Binder design against a DUF1798 domain-containing protein

A phenylalanine in a loop is the landmark of this site on a DUF1798 domain-containing protein from Bacillales. Around it lie two helices and a second loop bearing a glutamine, a tyrosine and a histidine. The binder is a 94-residue minibinder. All structures and binding outcomes here come from computational prediction and have not been measured.

Target: MCKEILELSERLSTDMEKAKHYHERVGEGEKFSFTDEIVPFVDDVQARAEEWRASVQGLLSEDTLGVLHPNQVEHTYENMYVLVTESFQYHVQEQRYQERLQAVDYILNLLQQEIEEKQ

Starting binder: MARRISPKSAAKIRKKLAEAKEVIAKDSPNKEEMLELLDIMESILFNPKAGKGYIDLEKLKKVIEQMDERIGDSPAAYDSILDLELAVHKALRQ

Modelled complex:
Amino acid sequence: MCKEILELSERLSTDMEKAKHYHERVGEGEKFSFTDEIVPFVDDVQARAEEWRASVQGLLSEDTLGVLHPNQVEHTYENMYVLVTESFQYHVQEQRYQERLQAVDYILNLLQQEIEEKQ
Amino acid sequence: MARRISPKSAAKIRKKLAEAKEVIAKDSPNKEEMLELLDIMESILFNPKAGKGYIDLEKLKKVIEQMDERIGDSPAAYDSILDLELAVHKALRQ
Repeated sequence: MCKEILELSERLSTDMEKAKHYHERVGEGEKFSFTDEIVPFVDDVQARAEEWRASVQGLLSEDTLGVLHPNQVEHTYENMYVLVTESFQYHVQEQRYQERLQAVDYILNLLQQEIEEKQ
Repeated sequence: MARRISPKSAAKIRKKLAEAKEVIAKDSPNKEEMLELLDIMESILFNPKAGKGYIDLEKLKKVIEQMDERIGDSPAAYDSILDLELAVHKALRQ
């Protein structure tokens, strides 16, 4: 359970870096096919995020992880969807995009720290 | 698998359809074709009489692919169509 959560969190961190790279490519003028490129990436990340969300909420229902609250898990899940979809758009509020990316990264790292420190 | 769109998703999609039509009318090199495709998409989603109340997913996919081919290089049009397509995809994913 905790091992699976850590693996999902590490993969989701990689997914956010991929999303950021897609956004850089969009800023350079690249266009992506909705059906062949965007949907497969968005669906893959969302399936992983749904599994991560369910697993973390399951763990929190049995134990507390320091200051991590179920609302933060839900917000992180929602933020990941926004990030992976906005990454393919030209006109985003870039400060808000970066803040959202930082918020997701913070929660994924906090979760990792809390799980590794709880023995 | 054919689906009904929830009332909440339908409202969101109708709003995004209207916004997309407005942007396309102003700023698309293929505006007449794109507006026709948006009307077809709207019909597929909200008037599925040929599918006995079900959405024809194959037809929807074809319309999306035709829009991708015709959208051109306008960032505003691209963003608007992508926003609509994502809302439709989310509503039908499950």

The binder's third and fourth helices flank that phenylalanine, the target's Phe34, and the fourth helix runs from the target's Tyr90 loop to its Asp43. Each variant is made from, and compared with, the best design so far, called the incumbent. Swaps are always in the binder.

Variant 1. Four swaps come together: isoleucine 64 to tyrosine, alanine 76 to serine, leucine 82 to lysine and lysine 90 to tyrosine. On the target, Ile64 rests on Phe34, Ala76 grazes His91, Leu82 sits among Phe34, Ile38, Phe88 and Gln89, and Lys90 lies against Tyr81. The prediction comes out about level. Both tyrosines keep their predecessors' partners, the serine has none, and the lysine retains only the target's Ile38. A charge seems ill suited to this greasy patch, but any cost is small or offset by the other swaps.

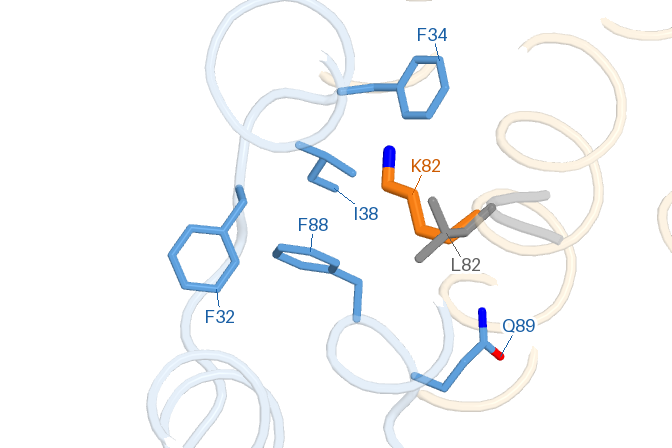
Leucine 82 to lysine beside the target's Phe34, Ile38 and Phe88, with the old side chain gray, the new one orange and target residues blue. Throughout, dashed lines are the polar contacts of just the one model drawn; some don't hold up in repeat predictions, and the text doesn't count them.

Variant 2. Aspartate 73 to tyrosine replaces a loop residue that forms a salt bridge with the target's Lys31. Predicted binding is essentially unchanged. The tyrosine finds no lasting partner, and hydrogen bonds from the binder's Gly72 and Tyr78 also vanish. The bridge probably adds little, as is common where water competes for both charges.

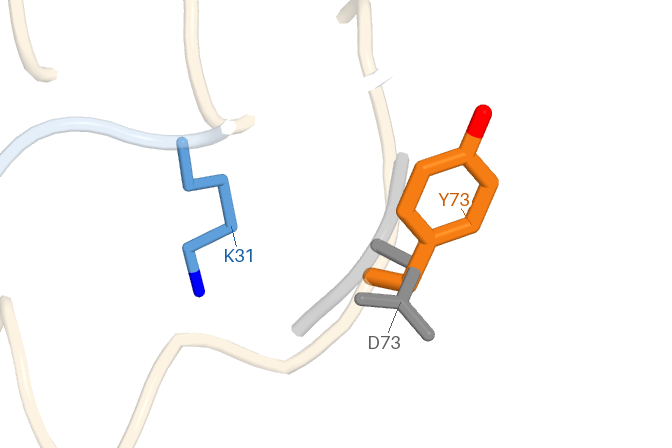
Aspartate 73 to tyrosine, with the target's Lys31.

Variant 3. Arginine 93 to asparagine shortens a side chain at the end of helix 4 that leans on the target's Gln46. By the score the two designs are about equal. Asparagine makes no steady contact, which suggests that this peripheral touch is dispensable. The starting design remains the incumbent.

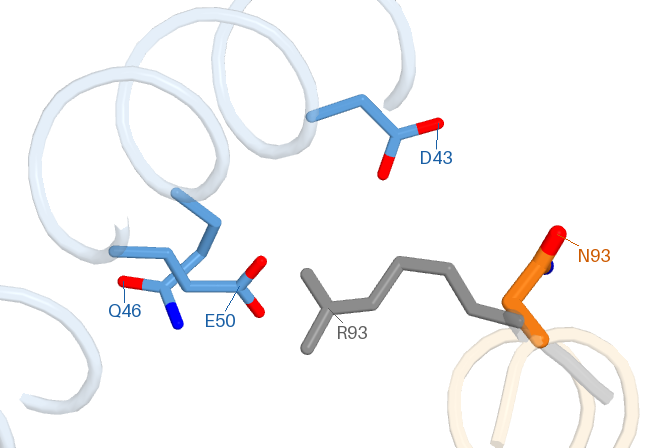
Arginine 93 to asparagine, with the target's Asp43, Gln46 and Glu50.

Variant 4. Aspartate 79 to glutamate lengthens a residue that nestles against the target's Gln89 and Tyr90 and hydrogen-bonds to the backbone of Tyr90 and His91. This variant falls far behind in the prediction. Glutamate keeps those two bonds, but the binder's own backbone bond to the target's Gln89 goes. Farther off, helix 3 gains contacts with the target's Ser33 and Thr35, while the binder's His89 stops packing against Asp43. The extra methylene may force the binder to sit differently, although the contacts hardly explain so large a drop.

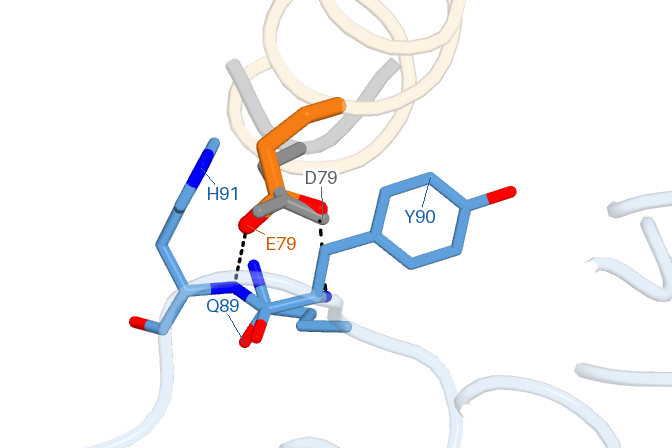
Aspartate 79 to glutamate, with the target's Gln89, Tyr90 and His91.

Variant 5. The swaps are aspartate 68 to glutamate, leucine 82 to histidine, glutamate 85 to valine and arginine 93 to methionine. The first three residues all meet the target's Phe34, Asp68 through a hydrogen bond to its backbone, while Arg93 touches Gln46. The set is predicted to impair binding severely. Glu68 adds bonds to the target's Ser33 and Thr35, and His82 keeps leucine's neighbours, but Val85 scarcely reaches the target and Met93 loses contact. Thinner cover over Phe34 could be responsible, though no swap is isolated.

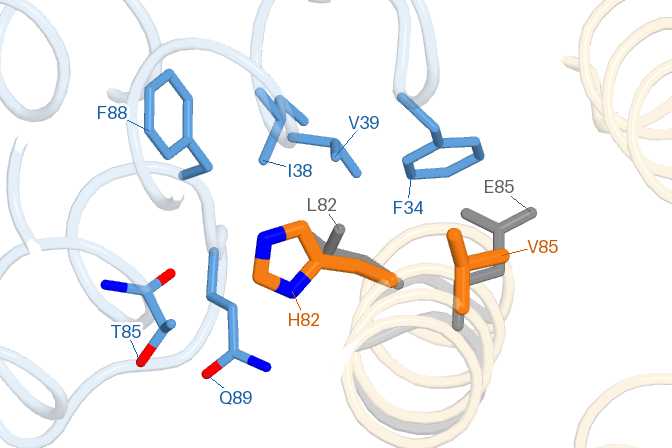
Leucine 82 to histidine and glutamate 85 to valine, with the target's Phe34, Ile38, Val39 and Phe88.

Variant 6. Tyrosine 78 to histidine changes a ring that lies against the target's Lys31 and Tyr90 and hydrogen-bonds to the backbone of Phe88. The variant comes out ahead in the prediction and becomes the incumbent. Histidine keeps only the contact with the target's Tyr90, and the backbone bond from the binder's Asp79 to Gln89 disappears. The contacts do not explain the gain; perhaps a smaller polar ring fits more easily between the two target loops.

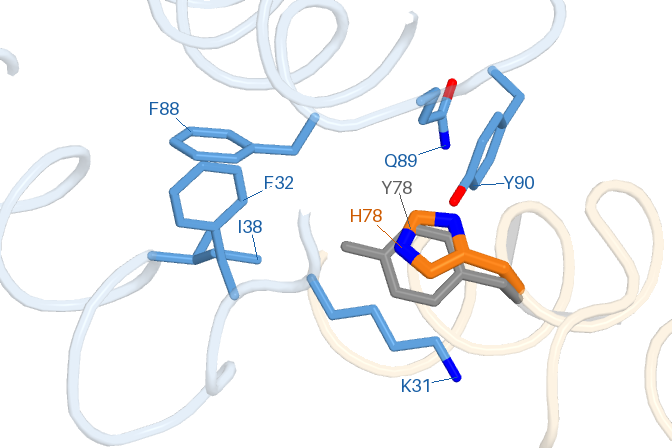
Tyrosine 78 to histidine, with the target's Lys31, Phe88 and Tyr90.

Variant 7. This variant combines glutamate 65 to serine, proline 75 to isoleucine, glutamate 85 to phenylalanine and histidine 89 to asparagine. In that order, the old residues brush the target's Thr35, rest on Tyr90 and His91, touch Phe34, and pack against Val39 and Asp43 with a hydrogen bond to the latter. Affinity is expected to fall sharply. Nearly every contact survives, except that asparagine bonds to the target's Asp43 without packing against it. The missing ring may matter, but the other swaps could share the blame.

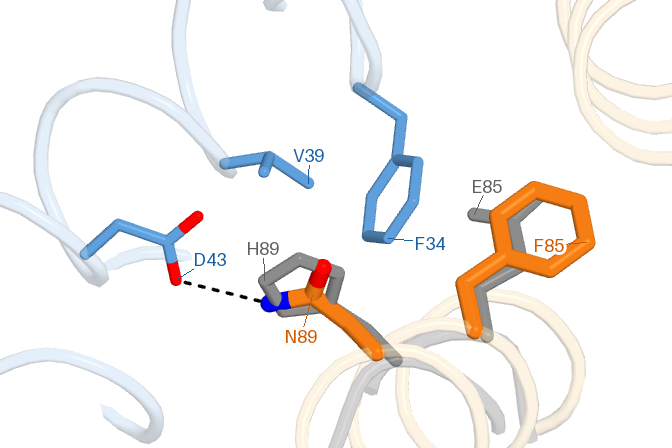
Histidine 89 to asparagine and glutamate 85 to phenylalanine, with the target's Phe34, Val39 and Asp43.

Variant 8. Histidine 89 to alanine, made alone, removes the ring that meets the target's Val39 and Asp43. The result is far inferior by the score. Alanine loses both partners and only grazes the target's Phe34. Histidine probably suits this spot because it offers a flat face to the valine and a hydrogen bond donor to the carboxylate.

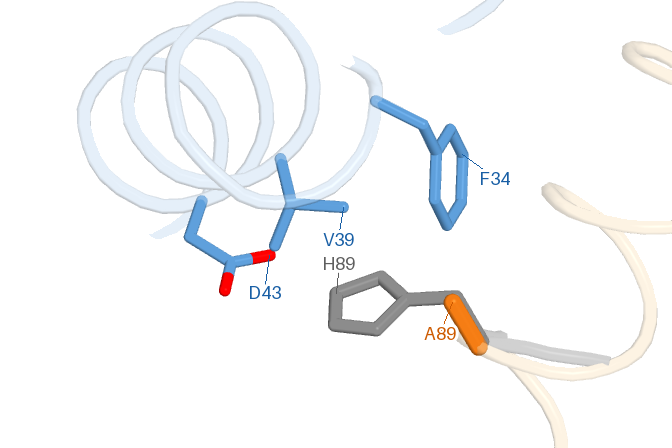
Histidine 89 to alanine, with the target's Phe34, Val39 and Asp43.

Variant 9. Isoleucine 64 to leucine and proline 75 to lysine accompany histidine 89 to arginine and lysine 90 to arginine. The old residues contact, respectively, the target's Phe34, Tyr90 and His91, Val39 and Asp43, and Tyr81. The combination is predicted to impair binding. Arg89 forms a salt bridge with the target's Asp43 and Arg90 another with its Glu78, while Leu64 adds Thr35. However, Lys75 loses the target's His91, and the binder's Glu85 and Leu86 leave Phe34. The new charge pairs apparently cannot repay the lost packing.

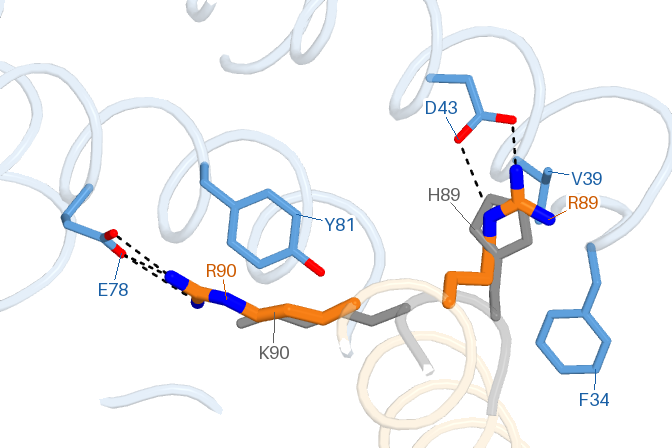
Histidine 89 to arginine and lysine 90 to arginine, with the target's Val39, Asp43, Glu78 and Tyr81.

Variant 10. The swaps are isoleucine 64 to histidine, leucine 82 to phenylalanine, leucine 86 to phenylalanine and arginine 93 to methionine. The first three residues surround the target's Phe34, with Leu82 also on Phe88 and Leu86 on Thr85. In this incumbent, Arg93 forms a salt bridge with the target's Asp43. The variant comes out behind in the prediction. All three rings touch more target residues, but methionine cannot keep the bridge, and the binder's Lys90 leaves Tyr81. Three rings together may crowd Phe34, though their effect cannot be separated from the lost charge.

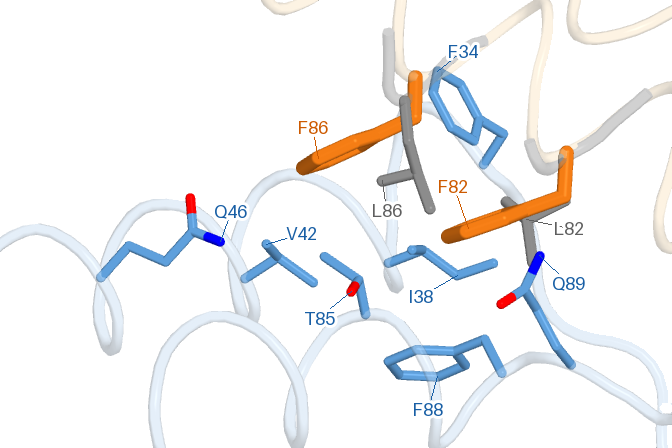
Leucine 82 and leucine 86 each to phenylalanine, with the target's Phe34, Ile38, Val42, Thr85 and Phe88.

Variant 11. Leucine 86 to isoleucine moves the branch point of a side chain touching the target's Phe34 and Thr85. The prediction hardly shifts. Isoleucine keeps only Thr85, so the exact hydrophobic shape here seems unimportant.

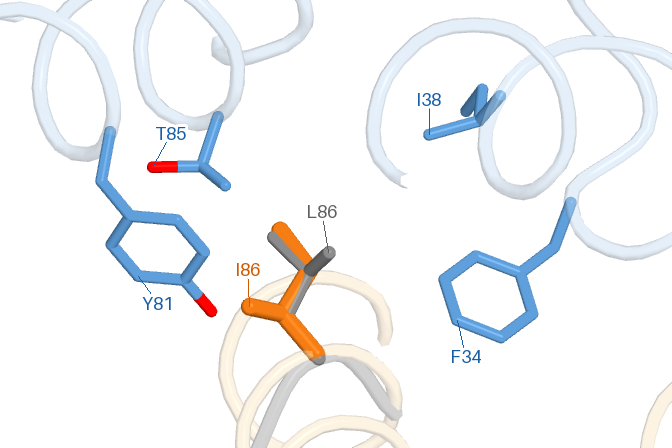
Leucine 86 to isoleucine, with the target's Phe34 and Thr85.

Variant 12. Alanine 11 to proline and proline 29 to glutamate alter residues away from the interface. With them come leucine 86 to phenylalanine, beside the target's Phe34 and Thr85, and arginine 93 to lysine, at the bridge to its Asp43. Expected affinity stays about the same. Phe86 additionally reaches the target's Ile38 and Val42, and lysine preserves the bridge. This ring therefore looks tolerable and is unlikely to explain variant 10 by itself. The design from variant 6 stays the incumbent.

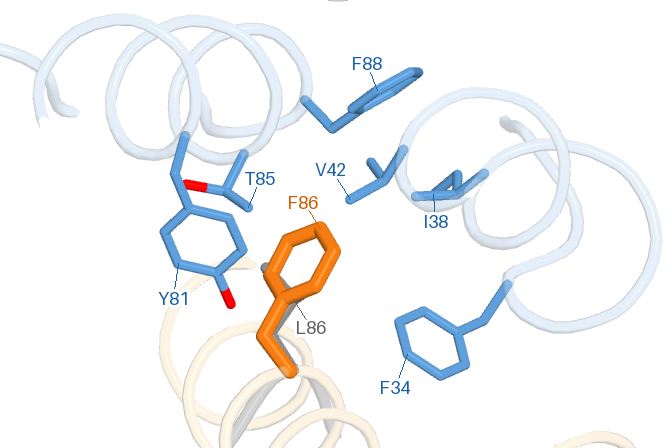
Leucine 86 to phenylalanine, with the target's Phe34, Ile38, Val42 and Thr85.

Variant 13. Here the swaps are lysine 61 to glutamate, histidine 78 to phenylalanine, glutamate 85 to glycine and arginine 93 to lysine. The old residues meet the target's Thr35, Tyr90, Phe34 and Asp43, respectively. This design is inferior by the score. Glu61 loses contact and Gly85 nearly does, while Phe78 adds the target's Lys31 and Lys93 holds the bridge. A larger ring at 78 may undo the gain of variant 6, and glycine may loosen the helix, but neither is tested alone.

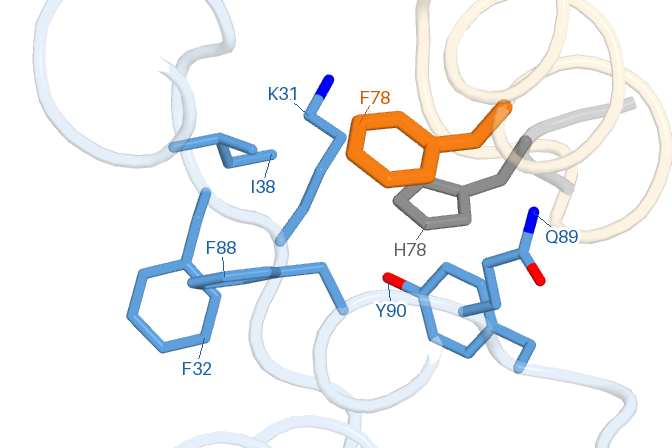
Histidine 78 to phenylalanine, with the target's Lys31, Phe88 and Tyr90.

Variant 14. Lysine 61 to isoleucine, aspartate 73 to glutamate, leucine 86 to glycine and arginine 93 to glutamine are made together. Lys61 touches the target's Thr35, Leu86 covers Phe34 and Thr85, and Asp73 and Arg93 pair with Lys31 and Asp43. The swaps are expected to reduce affinity. The first three new residues make only fleeting contact, and glutamine replaces a salt bridge with a hydrogen bond. Since the hydrophobic replacements at 86 can be tolerated, the gap left by glycine is a plausible contributor.

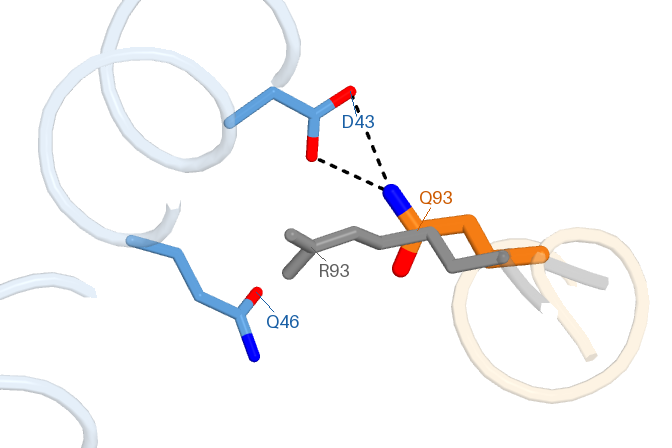
Arginine 93 to glutamine, with the target's Asp43 and Gln46.

Variant 15. The swaps are methionine 41 to tyrosine, aspartate 68 to glutamate, proline 75 to glutamate and aspartate 83 to serine. Met41 has no target partner, Asp68 bonds to the backbone of the target's Phe34, Pro75 rests on Tyr90 and His91, and Asp83 grazes Gln89. The set is predicted to improve binding, and all four swaps pass into the new incumbent. Glu75 keeps proline's packing and adds a hydrogen bond to the target's His91, while the other positions keep their contacts as before. That bond is the most visible explanation, but credit belongs to the group.

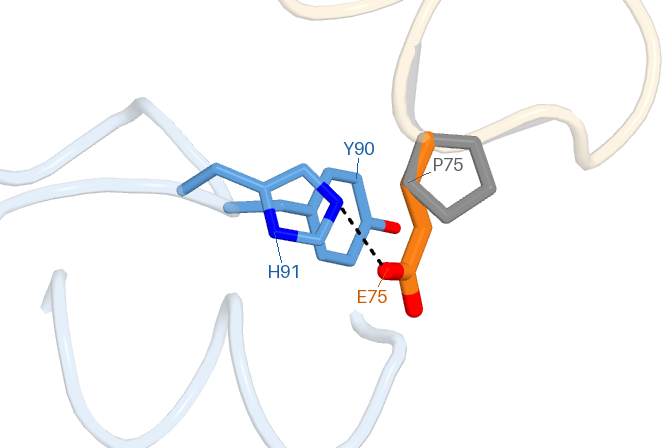
Proline 75 to glutamate, with the target's Tyr90 and His91.

Variant 16. Lysine 61 to leucine, glutamate 68 to methionine, glycine 72 to valine and histidine 89 to leucine all introduce hydrophobic side chains. Lys61 touches the target's Thr35, and the other three hydrogen-bond to its Phe34 backbone, Lys31 and Asp43. In the prediction the variant lands far behind. All three bonds disappear, as does the salt bridge from the binder's Asp73. Met68 and Leu89 settle on the target's Phe34, and Leu61 and Val72 have no steady partner. Nonpolar contact seems a poor substitute for these polar links, and variant 8 suggests that losing the histidine could account for much of the drop.

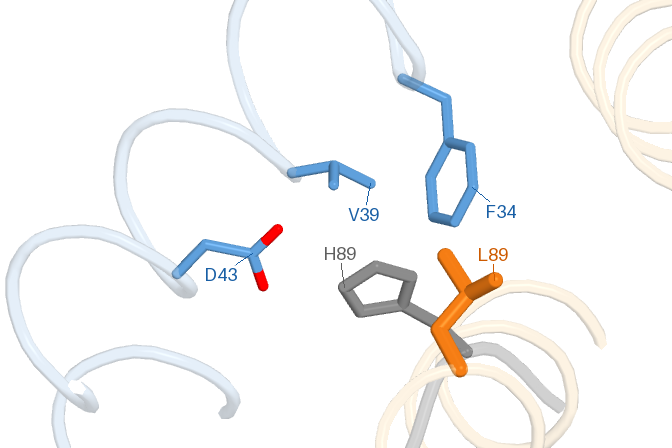
Histidine 89 to leucine, with the target's Phe34, Val39 and Asp43.

The best design overall is variant 15, which carries the histidine of variant 6 plus its own four swaps. It comes out ahead of the starting binder in the prediction, with a confidently modelled interface.

Final binder: MARRISPKSAAKIRKKLAEAKEVIAKDSPNKEEMLELLDIYESILFNPKAGKGYIDLEKLKKVIEQMEERIGDSEAAHDSILSLELAVHKALRQ

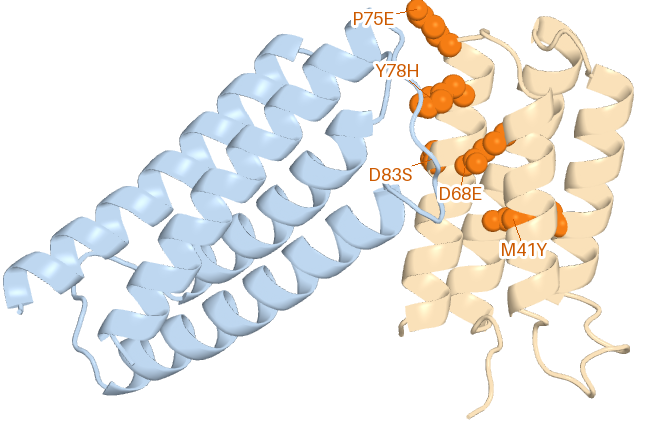
The final complex, with the target pale blue, the binder pale orange and side chains that differ from the start as orange spheres.

The predictions favor a binder that surrounds the target's Phe34 and holds a polar anchor on either side. Binder position 89 does best as histidine, against the target's Val39 and Asp43; every variant replacing it falls behind. Position 79 prefers short aspartate to glutamate for gripping the backbone of the target's Tyr90 and His91. Beside it, histidine is favored over tyrosine at 78, and glutamate at 75 is supported as part of a group.

Around the target's Phe34, the favored design has aliphatic residues at binder positions 64, 82 and 86, with some freedom of shape at 86, and glutamates at 68 and 85. The salt bridge from 73 looks optional, and 93 accepts arginine or lysine opposite the target's Asp43. On the weaker evidence of combined swaps, the predictions argue against glycine in helix 4, several new rings crowded around Phe34, and hydrophobic replacements for hydrogen-bonding residues.